Scientist: A loop proline sits in the middle of this site on the target, Protein yippee-like from Fabaceae.

The target sequence is: MAELMASRAYCCFKCQNLVAFHDDIVSKDFQASNGRAFLFSHAMNIILGPKEDRQLITGLHTVADVYCSDCGEELGWKYIKAYEETQKYKEGKCVLEKFKIIKGNG

The starting nanobody is: DVQLVESGGGLVQAGGSLRLSCAASGFTFDDSLDYWGRQAPGKGREWVSFIVESIGFAAYASSVKGRFTISRDNAKNTLYLQMNNLKPEDTALYYCAKETELSPGQYKDSWGQGTQVTVSS

Predicted starting complex, target first:
Amino acid sequence: MAELMASRAYCCFKCQNLVAFHDDIVSKDFQASNGRAFLFSHAMNIILGPKEDRQLITGLHTVADVYCSDCGEELGWKYIKAYEETQKYKEGKCVLEKFKIIKGNG
Amino acid sequence: DVQLVESGGGLVQAGGSLRLSCAASGFTFDDSLDYWGRQAPGKGREWVSFIVESIGFAAYASSVKGRFTISRDNAKNTLYLQMNNLKPEDTALYYCAKETELSPGQYKDSWGQGTQVTVSS
Repeated sequence: MAELMASRAYCCFKCQNLVAFHDDIVSKDFQASNGRAFLFSHAMNIILGPKEDRQLITGLHTVADVYCSDCGEELGWKYIKAYEETQKYKEGKCVLEKFKIIKGNG
Repeated sequence: DVQLVESGGGLVQAGGSLRLSCAASGFTFDDSLDYWGRQAPGKGREWVSFIVESIGFAAYASSVKGRFTISRDNAKNTLYLQMNNLKPEDTALYYCAKETELSPGQYKDSWGQGTQVTVSS
């Protein structure tokens, strides 16, 4: 039972609300304006902002900013749609900025 | 069909305040995301502030945080944006909008015509 829930947690750095699990990391090689970021296949306890088209270096994407549901801290962004075929693996996944998350106890 | 009508824009000196209003009709959607966006001359649209009415959550773009406040009067079906300490870079056409999720990953926005805010130095 504890082994099924043994995945290491990531929490909002400000209020420690649970937002992701280590086992859901897809890539550690993302960059945000303030440093490194991780791409997660799932994130929880988040609120999405308005969906916007953004022309990124990797092409046009529809994204939404991601906020902690408890404290409102901006944590990263979620890819809603990727228009370049090589980037479609990002769809539905969340980028959380490394300095905005901390490892939790649970 | 959703109708959104903005008002309250105008010419104001830097440091001043304006309160924008957006009257909505044609829906009572509890899960809608309401937001204010703006478009400055020669620039694309950017969102400014949003509210998720069902959970009472509000957020702001970094450029306006601490100066602007979004609110909603449910009885009047009206969205507000209180804008304080206005700066010339806030000059834009301000739109209210509602975002509705039609199906997973599929979103529809409804916008009003906008109200012009011009901030002189």

How do they meet?

Colleague: That proline, P50, touches binder L33, Y35, W47 and F50. Nearby, the binder's CDR2 loop covers target I47 and Y67, while CDR3 reaches target K51 and I80. Numbering is sequential along each chain, not an antibody scheme. All structures and binding effects here are computed predictions, not measurements.

Scientist: What does I55R+A59K+Y107F+K108Y do in the binder?

Colleague: It is predicted to stabilize the complex and becomes the incumbent, the base for subsequent swaps. In CDR2, K59 keeps alanine's contact with target Y67 and adds a hydrogen bond to the G72 backbone. Binder R55 and F107 retain their predecessors' partners, position 108 still has none, and D109 gains a salt bridge to target K51. Binder W47 and F50 lose some packing. No single swap can take the credit.

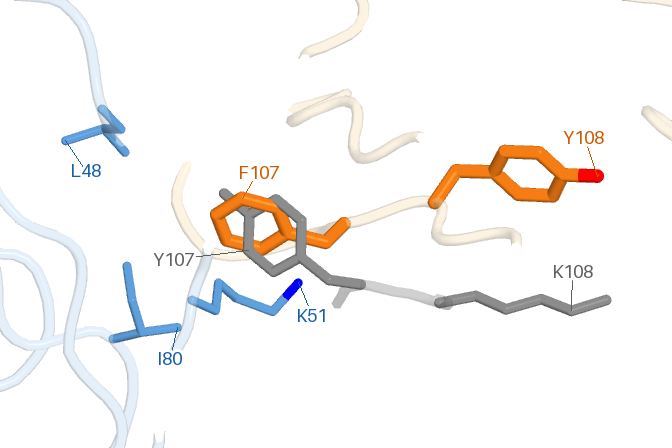
Y107F+K108Y near target L48, K51 and I80, with old side chains gray, new ones orange and target residues blue. Here and below, any dashes link polar atoms that lie close in one sampled model; the discussion ignores those that don't recur across predictions.

Scientist: What about L33M+F57N?

Colleague: The calculation strongly disfavors it. In the incumbent, CDR1's L33 rests on target G49 and P50, and CDR2's F57 on target I47 and G72. The variant has no reliable pose, so lost hydrophobic fit is only an inference.

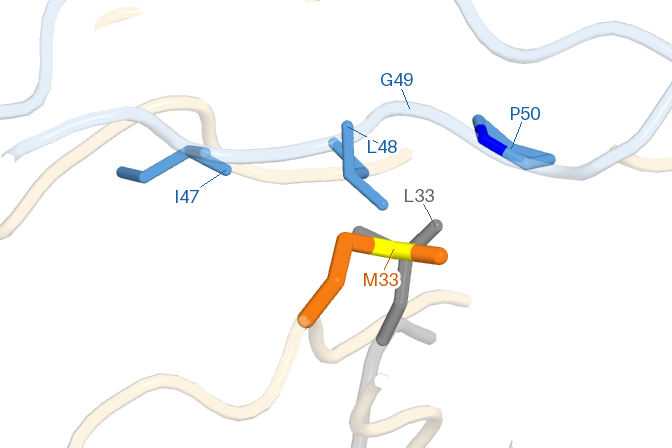
L33M beside target I47, L48, G49 and P50.

Scientist: And F50I+F107I?

Colleague: That design is inferior by the score. I50 keeps target P50 and Y67 but loses G49, while I107 still touches target K51 and I80. Binder E99 also loses its salt bridge to K51. The broader rings may fill these spaces better.

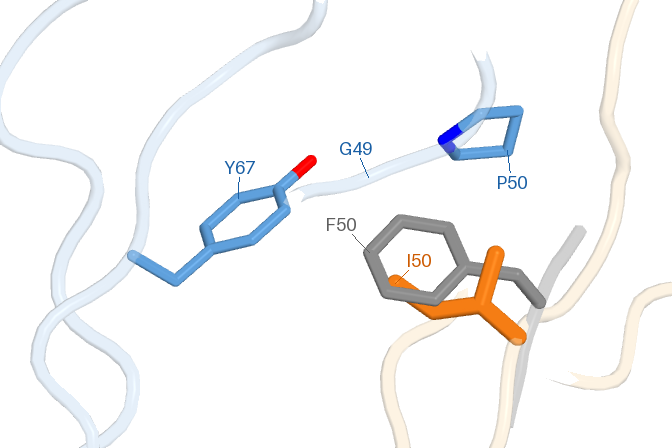
F50I with target G49, P50 and Y67.

Scientist: How does Y35I+F50I fare?

Colleague: It is predicted to destabilize the complex greatly. Both original rings lie against target P50, and aromatic faces generally suit proline. Removing them together may dismantle its seat, though the new arrangement is uncertain.

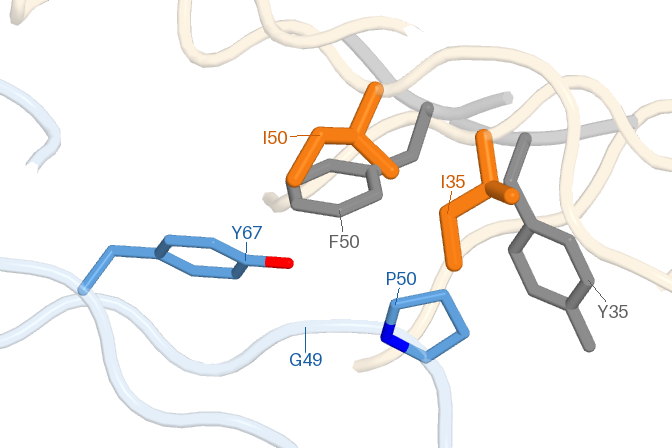
Y35I+F50I around target G49, P50 and Y67.

Scientist: What happens with R55A+E99A?

Colleague: It scores as far inferior. Alanine cannot reproduce E99's salt bridge to target K51 and offers less surface than R55 for target I47. Either loss might matter, but no dependable placement emerges.

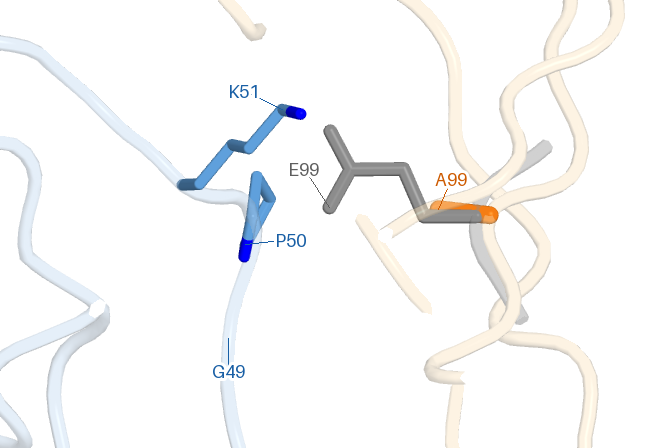
E99A near target G49, P50 and K51.

Scientist: And R55G+K59A+F107Y+D109S?

Colleague: This combination is disfavored. G55 lets go of target I47, A59 loses the hydrogen bond to target G72, and S109 loses the salt bridge to target K51. Y107 keeps phenylalanine's partners, so the shortened side chains seem the likelier cause.

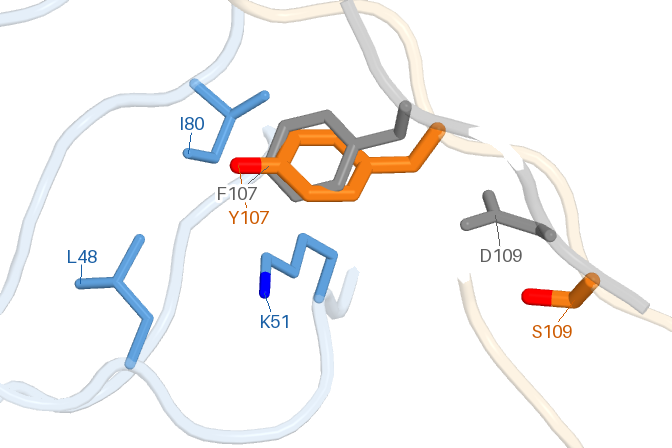
F107Y+D109S beside target L48, K51 and I80.

Scientist: What comes of R55Y+E101F?

Colleague: A large destabilization is predicted. Y55 keeps target I47 and adds S69. In CDR3, E101's salt bridge to target K78 gives way to phenylalanine packing against target L48 and I80. The added packing apparently cannot replace the charge pair.

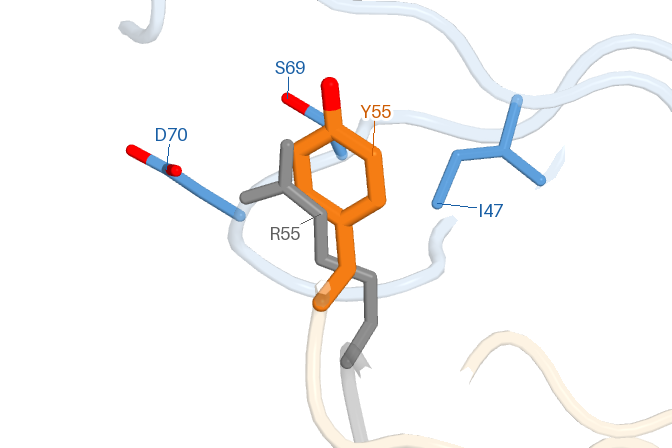
R55Y with target I47, S69 and D70.

Scientist: How about R55L+E101Y?

Colleague: It too is heavily disfavored. L55 touches target I47 and S69, while Y101 meets target L48 and I80 and hydrogen-bonds to the G49 backbone. The bridge to target K78 again disappears, although both designs also remove binder R55.

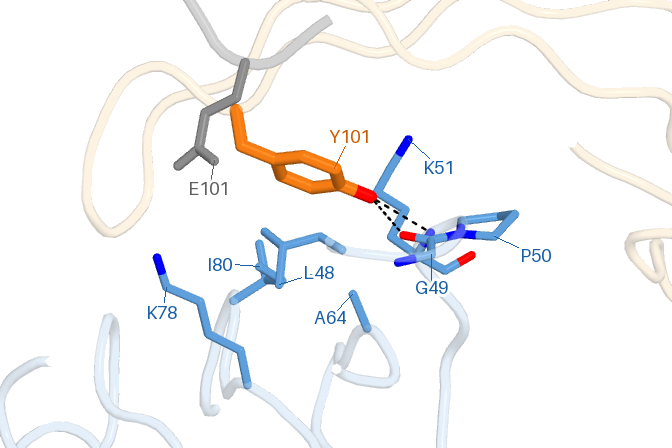
E101Y among target L48, G49, K78 and I80.

Scientist: And Y35F+F50W+R55Y+K59S?

Colleague: By the score, it is far inferior. The swaps alter rings beside target P50, replace arginine at target I47 and remove the lysine reaching target G72. Without a trustworthy pose, the cause stays open.

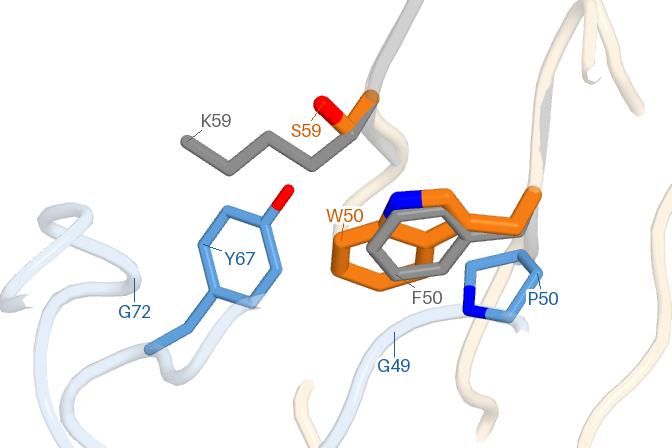
F50W+K59S laid onto the earlier design's pose, near target G49, P50, Y67 and G72.

Scientist: What does R55L+F57L give?

Colleague: The score is essentially unchanged, and the incumbent stays. Both CDR2 positions leave target I47: L55 moves to target S69 and D70, while L57 also loses target G72 and only grazes C71. This tolerance suggests that losing binder E101 is the main problem in R55L+E101Y.

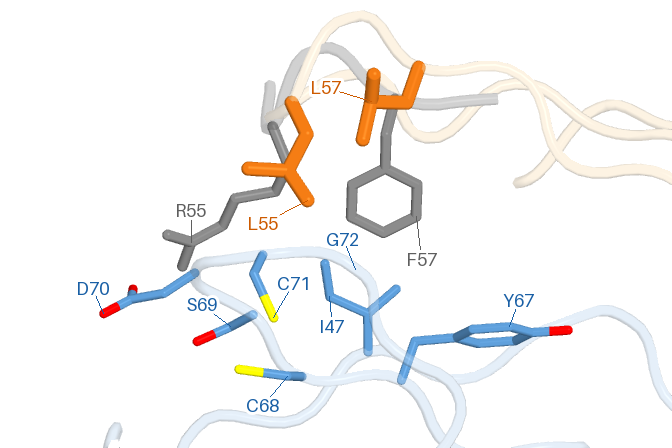
R55L+F57L near target I47, S69, D70, C71 and G72.

Scientist: And F50Y+F57M+K59Q+D109G?

Colleague: The calculation disfavors it sharply. Glycine removes the charge paired with target K51, while the CDR2 swaps alter side chains facing target I47, P50, Y67 and G72. The modelled placement is too uncertain to show new contacts.

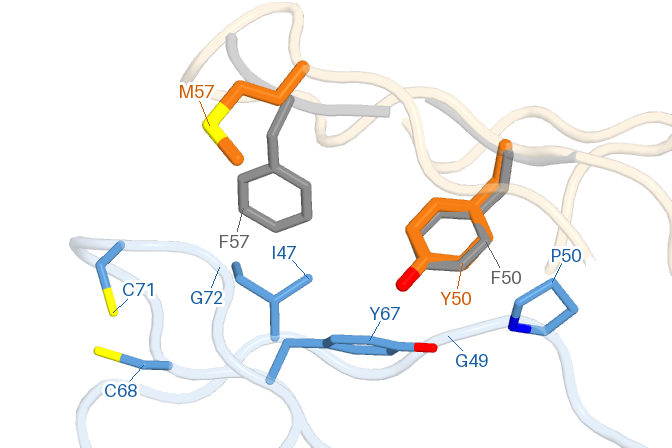
F50Y+F57M laid onto the earlier design's pose, beside target I47, P50, Y67 and G72.

Scientist: Where does L33I+Y35R+R55L+E99Q land?

Colleague: Far below the incumbent by the score. Arginine puts a charge where binder Y35 meets target P50, a plausible liability. With no credible pose and several swaps, however, none can be singled out.

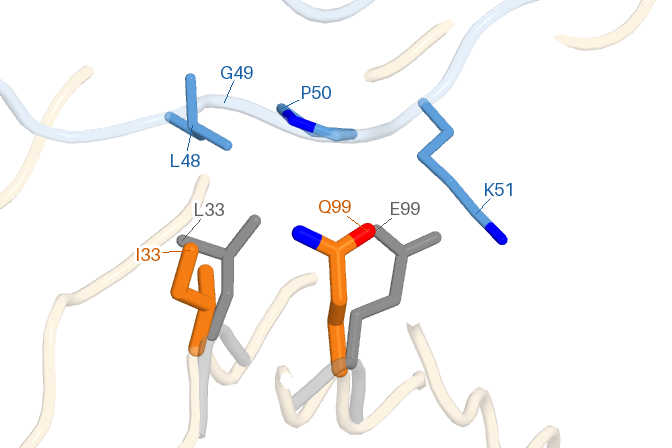
L33I+E99Q with target L48, G49, P50 and K51.

Scientist: What about R55L+E99Q+F107Y+D109S?

Colleague: It is predicted to destabilize the complex. L55 adds target S69, Q99 gains a hydrogen bond to the target's G49 backbone, and Y107 gains one to target K78. Yet binder positions 99 and 109 both lose their salt bridges, perhaps leaving target K51's charge uncompensated.

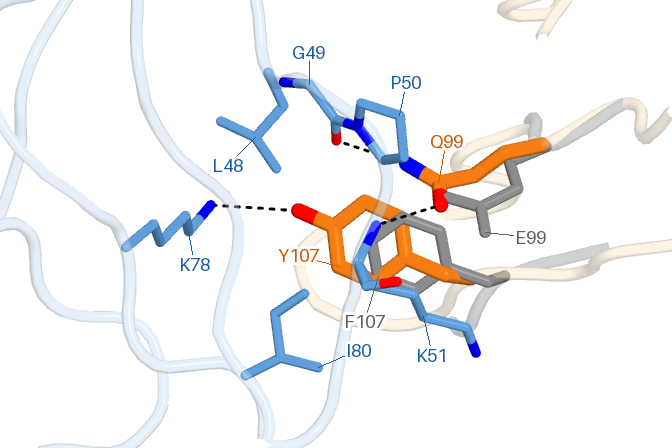
E99Q+F107Y among target G49, K51, K78 and I80.

Scientist: And E99Q+T100V?

Colleague: The calculation favors it, and both swaps enter the incumbent. Q99 gives up glutamate's salt bridge but hydrogen-bonds to the backbone of target G49 as well as K51, and touches P50. An amide can both donate and accept hydrogen bonds, which may suit this loop while binder D109 still pairs with K51. Position 100 has no lasting contact before or after, though an indirect contribution is possible. Binder V52 also gains target I47.

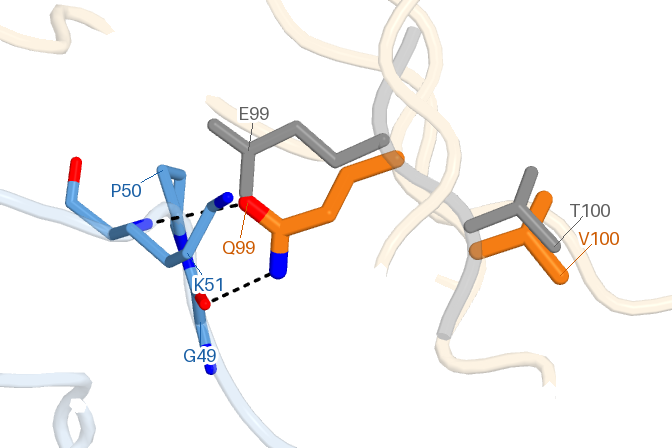
E99Q+T100V near target G49, P50 and K51.

Scientist: How does L33T+S103A compare?

Colleague: It is inferior to the new incumbent by the score. T33 trades leucine's packing against target G49 and P50 for a hydrogen bond to the L48 backbone. CDR3 position 103 has no steady partner either way, so lost nonpolar cover is the likelier explanation.

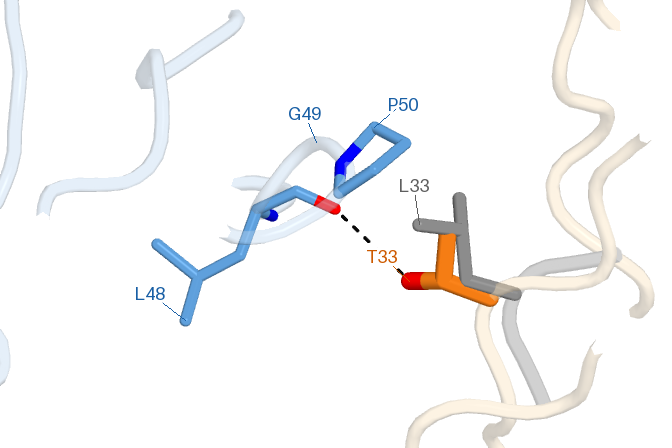
L33T beside target L48, G49 and P50.

Scientist: And A58T+Q106E?

Colleague: Predicted stability stays about level, so neither is kept. These CDR2 and CDR3 positions make no persistent target contact in either form.

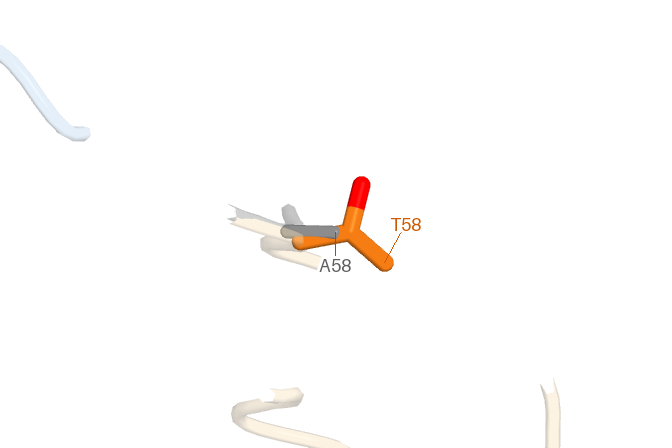
A58T, with no target residue close enough to draw.

Scientist: What does L33V+V52Y do?

Colleague: It is strongly disfavored. The shorter V33 leaves target G49 and P50 and merely brushes I47 and L48, while Y52 keeps valine's contact with target I47. Binder Q99 and D109 lose their bonds to target K51, suggesting that the size changes disturb the wider fit.

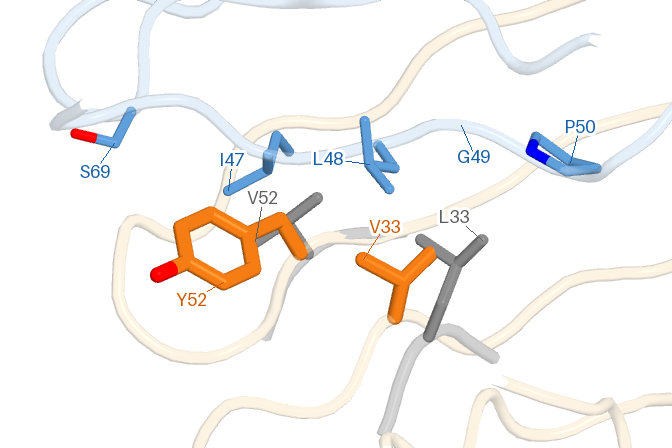
L33V+V52Y near target I47, L48, G49 and P50.

Scientist: And Y35N+R55G?

Colleague: The pair is predicted to destabilize the complex severely. N35 loses target P50, and G55 loses the hydrogen bond arginine makes to the target's S69 backbone in this incumbent. The binder shifts, and its framework W47 also leaves P50.

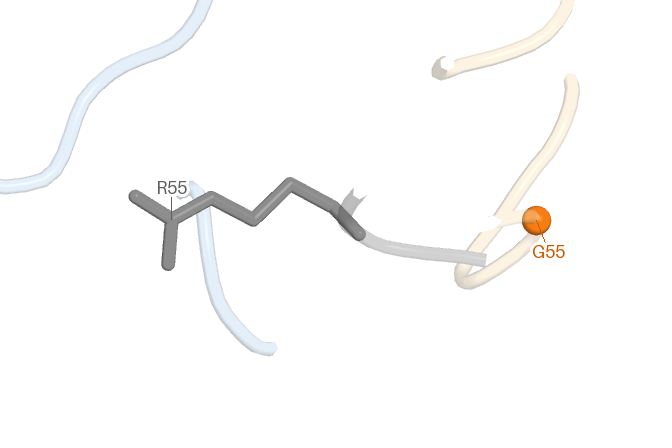
R55G with the old binder laid onto the new pose and no target residue close enough to draw.

Scientist: What about L33I+V52A?

Colleague: It is superior by the score and becomes the incumbent. I33 preserves leucine's packing against target G49 and P50, A52 only skims target I47 where valine rests against it, and binder F57 regains target Y67. The smaller residue may let its neighbors settle, but the contacts don't clearly explain the gain.

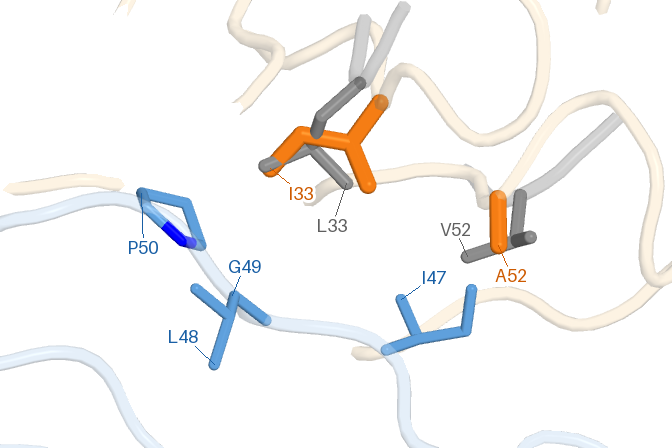
L33I+V52A beside target I47, L48, G49 and P50.

Scientist: Which design is best overall?

Colleague: That one, carrying L33I+V52A+I55R+A59K+E99Q+T100V+Y107F+K108Y. It is far superior to the start by the score, with a confidently predicted interface.

Its sequence is: DVQLVESGGGLVQAGGSLRLSCAASGFTFDDSIDYWGRQAPGKGREWVSFIAESRGFAKYASSVKGRFTISRDNAKNTLYLQMNNLKPEDTALYYCAKQVELSPGQFYDSWGQGTQVTVSS

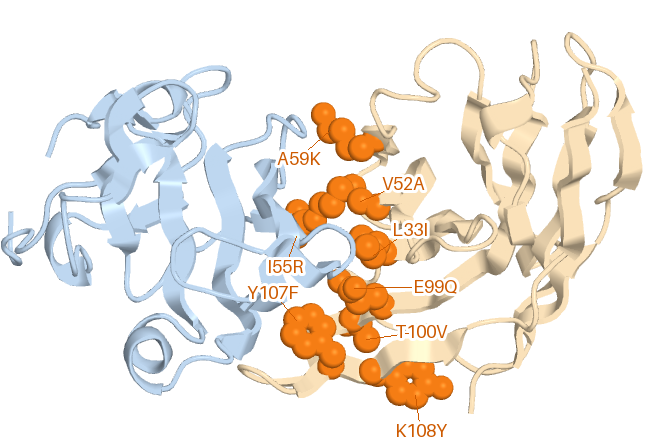
The whole final complex, with the target pale blue, the binder pale orange and side chains that differ from the start as orange spheres.

Scientist: So what does this target want from a binder?

Colleague: The predictions favor a nonpolar seat for target P50, made of binder Y35, W47 and F50 with leucine or isoleucine at 33. Around it, they favor Q99 bonding to the target loop's backbone, K59 reaching target G72, and acidic D109 and E101 pairing with target K51 and K78, respectively. Binder F107 covers target L48, K51 and I80. Near target I47, binder position 52 does well when small, while 55 and 57 tolerate leucines together.

The calculation disfavors designs that strip rings from around the proline, shorten binder residue 33, replace E101 with an aromatic or leave target K51 without an acidic partner. Because the swaps come in groups, each single-position preference remains an inference.